# Redesigning a nanobody against a Myxococcota serine protease

The target, a Myxococcota serine protease or possibly one domain of it: MYDPVCGCDGQTYSNACVAASHGVSVASEGACVPVAQEGESCGGFVAGPPPVCAEGLYCSYAIDDVCGFADAPGTCLQKPEFCTKEYSPVCGCDGYTYGNACEAAAGGTSVLHKGKCRPN

The starting nanobody: QVKLQESGGGLVQPGGSLRLSCASSVPIFRLYAMGWYRQAPGKQRELVAGIAFTGGTNYADSVKGRFTISRDDAKNTVFLQMNSLTTEDTAVYYCNAKRFRGGQIYYYWGQGTQVTVSS

The site is mostly loops, with some strand. Target F69 meets side chains from all three CDRs, target F45 lies against framework R45 and W109, and target D71 hydrogen-bonds to framework Y37. CDR3 also bonds to the backbone of target C53 and C59.

Numbering runs sequentially along each chain, not by an antibody scheme, and residues are the binder's unless marked as the target's. All structures and binding outcomes here are computed, and none has been measured.

1. The first candidate changes F to W at position 29 in CDR1 and F to V at position 53 in CDR2. F29 touches target N120, while F53 covers target F69, C93, G95 and L112. The pair is predicted to impair binding. No reliable pose emerges; valine may be too small for that patch, but either change could be responsible.

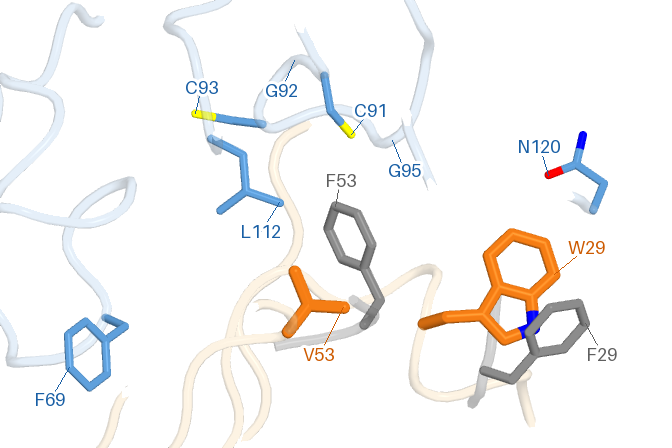
F to V at position 53 and F to W at position 29 near target F69, L112 and N120, with old side chains gray, new ones orange and target residues blue. Only one of the repeated predictions is pictured each time, with dashes for its possible hydrogen bonds; the discussion ignores those that don't recur across predictions.

2. Again from the starting design, F goes to S at position 29, removing the ring beside target N120. The calculation disfavors it. The binder cannot be placed with confidence, so it is only an inference that the ring helps in this version of the interface.

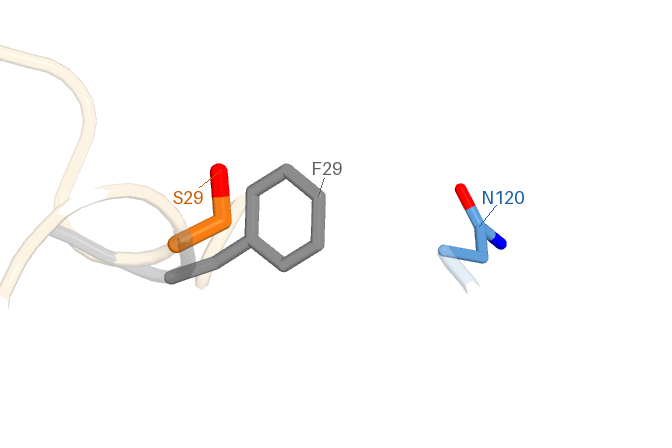
F to S at position 29 beside target N120, overlaid on the earlier pose.

3. In CDR3, I to V at position 105 shortens a side chain resting on target F69. This is predicted to be damaging. The pose is uncertain, though the missing carbon may matter with these particular neighbors around it.

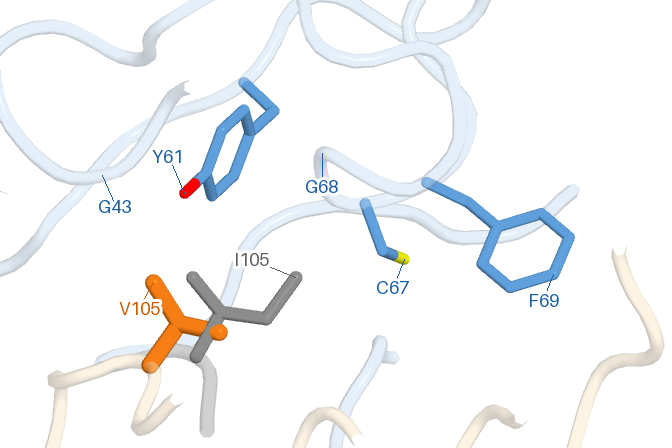
I to V at position 105, with target Y61, G68 and F69.

4. F to M at position 53 replaces the ring over target F69, C93, G95 and L112. With it comes G to N at position 103, where the CDR3 backbone hydrogen-bonds to that of target C59. The candidate is disfavored. Without a dependable model, losing the ring cannot be separated from losing glycine's freedom.

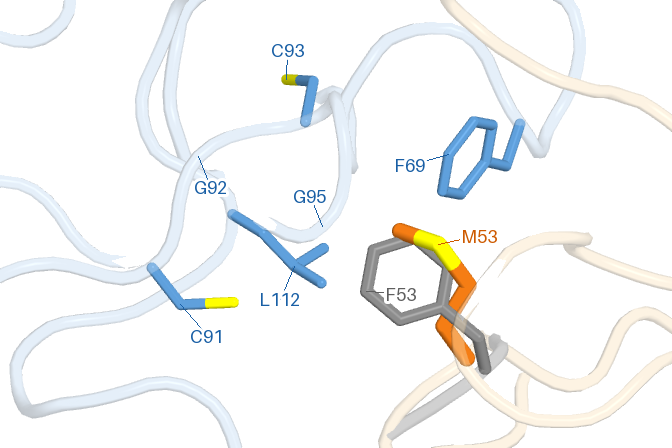
F to M at position 53, overlaid on the earlier pose near target F69, C93 and L112.

5. This candidate combines Y to F at position 32 in CDR1 with Q to N at position 104 in CDR3. Y32 has no persistent partner, while Q104 lies against target V52 and bonds to the backbone of target C53. The pair is predicted to improve binding and becomes the running best. N104 keeps those contacts and F32 still has none, but K98 gains a salt bridge and Y107 a hydrogen bond, both to target D71. The shorter amide may reseat CDR3, although neither change is tested alone.

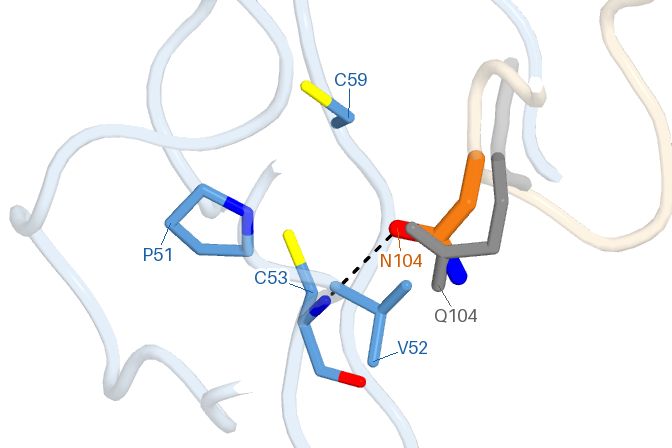
Q to N at position 104, with target V52 and C53.

6. Next come F to A at position 100 and G to E at position 103, both in CDR3. F100 sits among target Y61, C93, D94 and T109, and G103 bonds to target C59. The calculation strongly disfavors the result. No convincing complex forms; plausibly alanine leaves a hollow while glutamate crowds the backbone pairing.

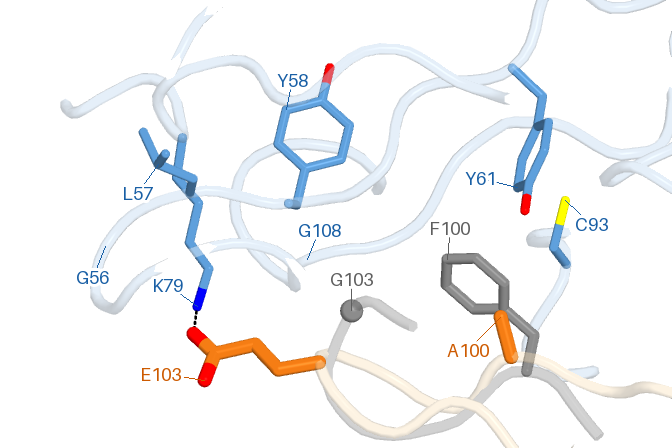
F to A at position 100 and G to E at position 103, with target Y58, Y61 and C93.

7. Further along CDR3, Y goes to R at position 106 and Y to N at position 107. Y106 grazes target V52, while Y107 rests on target P50 and bonds to target D71. Binding is predicted to be severely impaired. The pose is unresolved, but these polar replacements probably cannot supply the rings' packing surface.

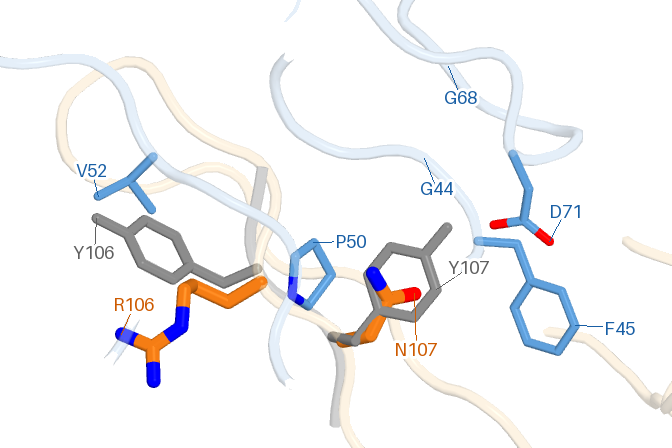
Y to R at position 106 and Y to N at position 107, with target P50, V52 and D71.

8. In CDR2, A to M at position 52 lengthens a residue that only just reaches target F69. The calculation favors it, and it joins the running best. Methionine packs against target V66 and F69, though framework L47 loses target A70. A flexible, nonpolar chain seems to fill space that alanine leaves open.

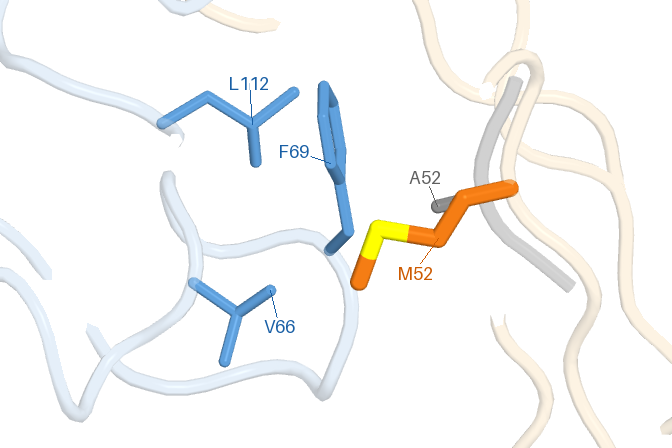
A to M at position 52, with target V66, F69 and L112.

9. R to H at position 30 in CDR1 accompanies K to H at position 98 in CDR3. R30 brushes target N120; K98 lies on target F69, bonds to its backbone and pairs with target D71. The changes are predicted to be highly damaging. H30 has no lasting contact, and H98 stays on target F69 but bonds to the backbone of target C67, without the salt bridge. The pose shifts and Y37 also loses target D71, suggesting that a shorter, mostly neutral histidine cannot hold this acid.

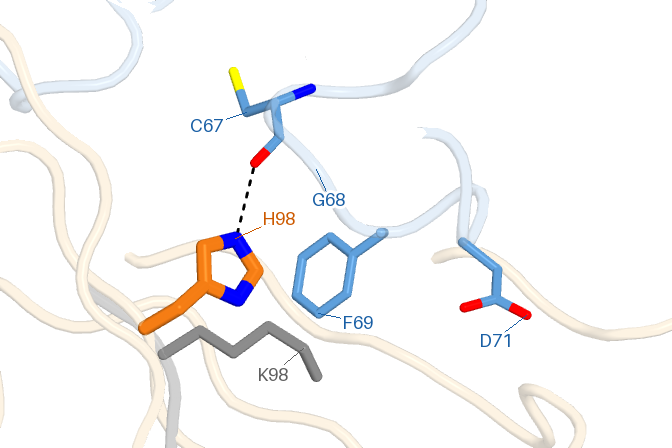
K to H at position 98, with target C67, F69 and D71.

10. Here T goes to L at position 54 in CDR2, and G to I at position 103. T54 skims target L112, H113 and R118, while G103 pairs with target C59. The candidate is strongly disfavored. It has no trustworthy pose; a branched side chain may obstruct the close backbone approach, though leucine could contribute.

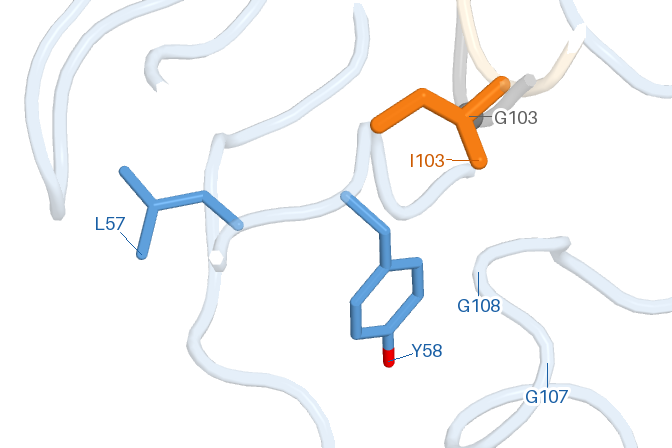
G to I at position 103, with target L57, Y58 and G108.

11. This candidate changes M to L at position 52 and F to L at position 100. M52 touches target V66 and F69, and F100 touches target Y61, F69, C93, D94 and T109. The pair is predicted to impair binding greatly. L52 retains only target F69, and L100 only target C93. Despite new contacts elsewhere, including a salt bridge from K3 to target D3, hydrophobicity apparently cannot substitute for reach and shape.

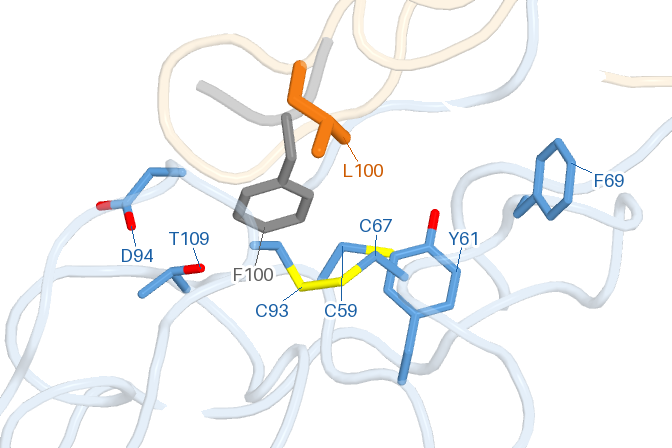
F to L at position 100, with target Y61, C93 and D94.

12. Y to L at position 106 replaces a ring that now rests on target V52. The calculation disfavors it. Leucine finds no stable partner, and Y107 trades its bond to target D71 for one to the backbone of target G44. Tyrosine may both cover the valine and orient its own neighbor.

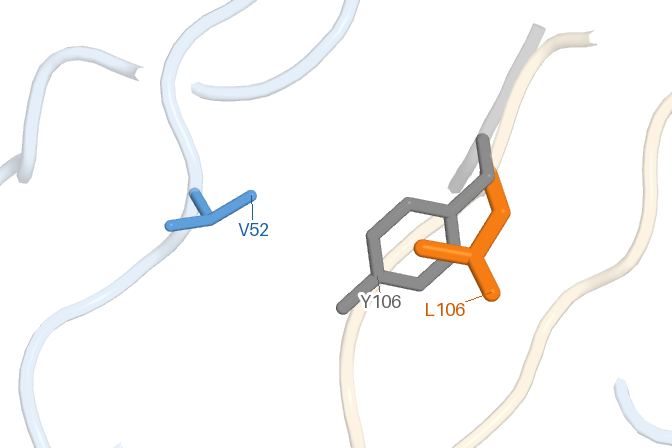
Y to L at position 106, with target V52.

13. R to N at position 30 alters the glancing contact with target N120, and K to D at position 98 alters the partner of target F69 and D71. This is predicted to be very damaging. No reliable pose remains, and repulsion between D98 and target D71 is a likely cause.

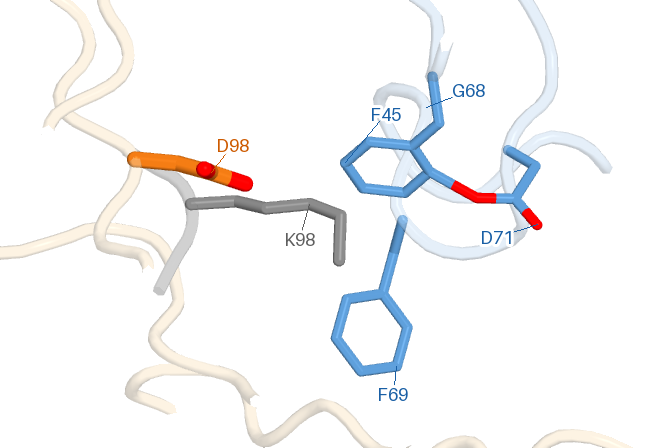
K to D at position 98, with target F69 and D71.

14. F to H at position 100 comes with I to V at position 105. F100 occupies the patch around target Y61 and C93, and I105 lies on target G68 and F69. The combination is predicted to be advantageous and becomes the running best. H100 packs against target Y61, C67 and C93 and hydrogen-bonds to the backbone of target C67, while V105 meets target Y61. F32 and N58 take up target F69 as F53 and K98 stop packing there. Histidine offers a flat ring with a polar edge, and the repacking may explain why valine, disfavored alone earlier, is accommodated.

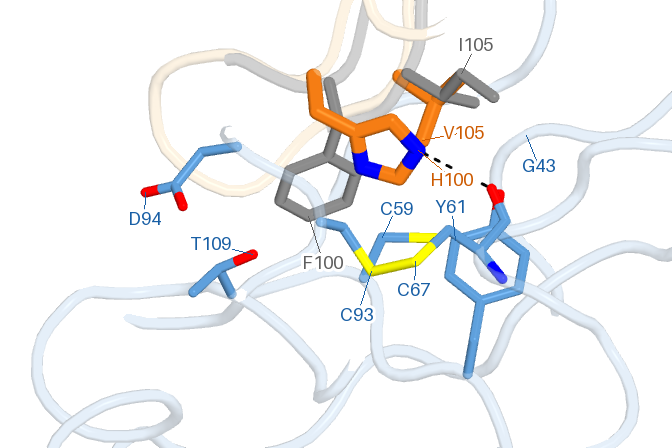
F to H at position 100 and I to V at position 105, with target Y61, C67 and C93.

15. A goes to S at position 33 in CDR1, and G to L at position 56 in CDR2. A33 sits against target F69, which G56 scarcely reaches. The changes are predicted to impair binding. L56 gains that ring, but S33 loses it and Y106 leaves target V52. The added bulk may displace useful packing.

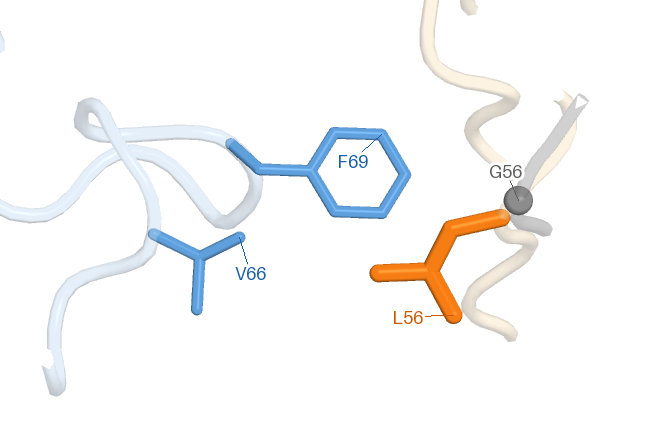
G to L at position 56, with target V66 and F69.

16. N to D at position 58 in CDR2 is paired with G to E at position 103. N58 touches target F69, and G103 still bonds to target C59. The calculation strongly disfavors them. The binder has no well-defined placement; acids may be costly both against an aromatic ring and at a tight backbone contact.

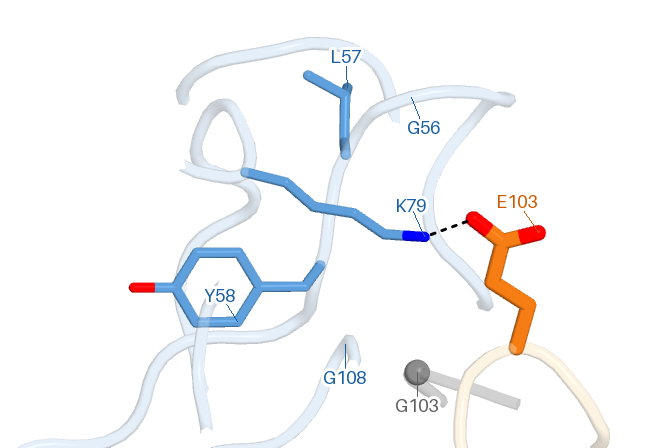
G to E at position 103, with target L57, Y58 and K79.

17. In CDR1, F to S at position 29 joins A to S at position 33. F29 by now has no consistent contact, while A33 touches target F69. The pair is predicted to improve binding and is kept. S29 stays free and S33 remains on that ring, so the contacts do not explain the gain. Losing F29 may cost less now that it has left target N120.

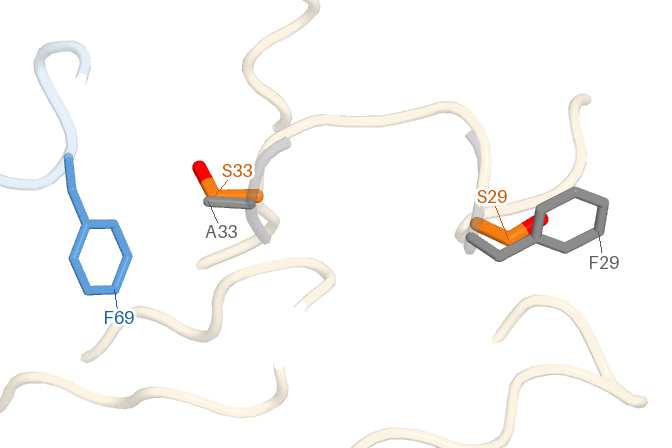
A to S at position 33 and F to S at position 29, with target F69.

Candidate 17 is the best overall, adding its changes to those of candidates 5, 8 and 14. Its interface is confidently modelled, and it is predicted to bind far better than the start.

Its sequence: QVKLQESGGGLVQPGGSLRLSCASSVPISRLFSMGWYRQAPGKQRELVAGIMFTGGTNYADSVKGRFTISRDDAKNTVFLQMNSLTTEDTAVYYCNAKRHRGGNVYYYWGQGTQVTVSS

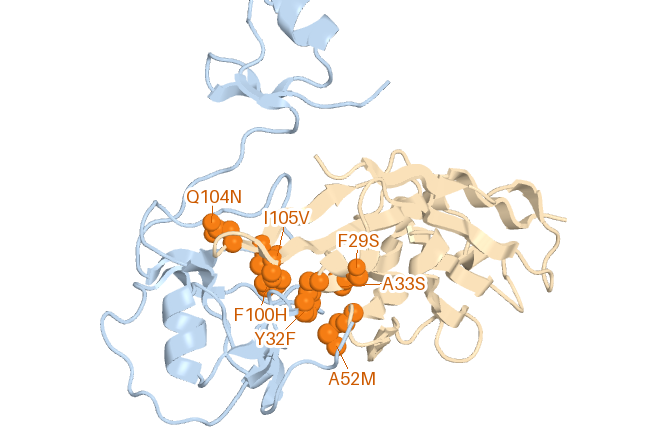
The final complex, with the target pale blue, the binder pale orange and the changed side chains as orange spheres.

The predictions favor a binder that surrounds target F69, using an aromatic ring at position 32, a small residue at 33, neutral N58 and a long, flexible M52 that also reaches target V66. They favor meeting target D71 with positive K98 and hydrogen bonds from Y37 and Y107. Position 100 suits a flat ring, with histidine preferred when paired with V105. F53 covers target L112, Y106 covers target V52, and framework Y37, R45 and W109 gather around target F45. Glycine at 103 and an amide at 104 hold CDR3 to the target's backbone.

The calculation disfavors every candidate that puts a side chain at 103, removes the charge at 98, or removes a ring at 53, 100, 106 or 107, although most of that evidence comes from paired changes. Preferences at 29, 33 and 105 appear to depend on the surrounding residues, so a change disfavored there can deserve another try in a different combination.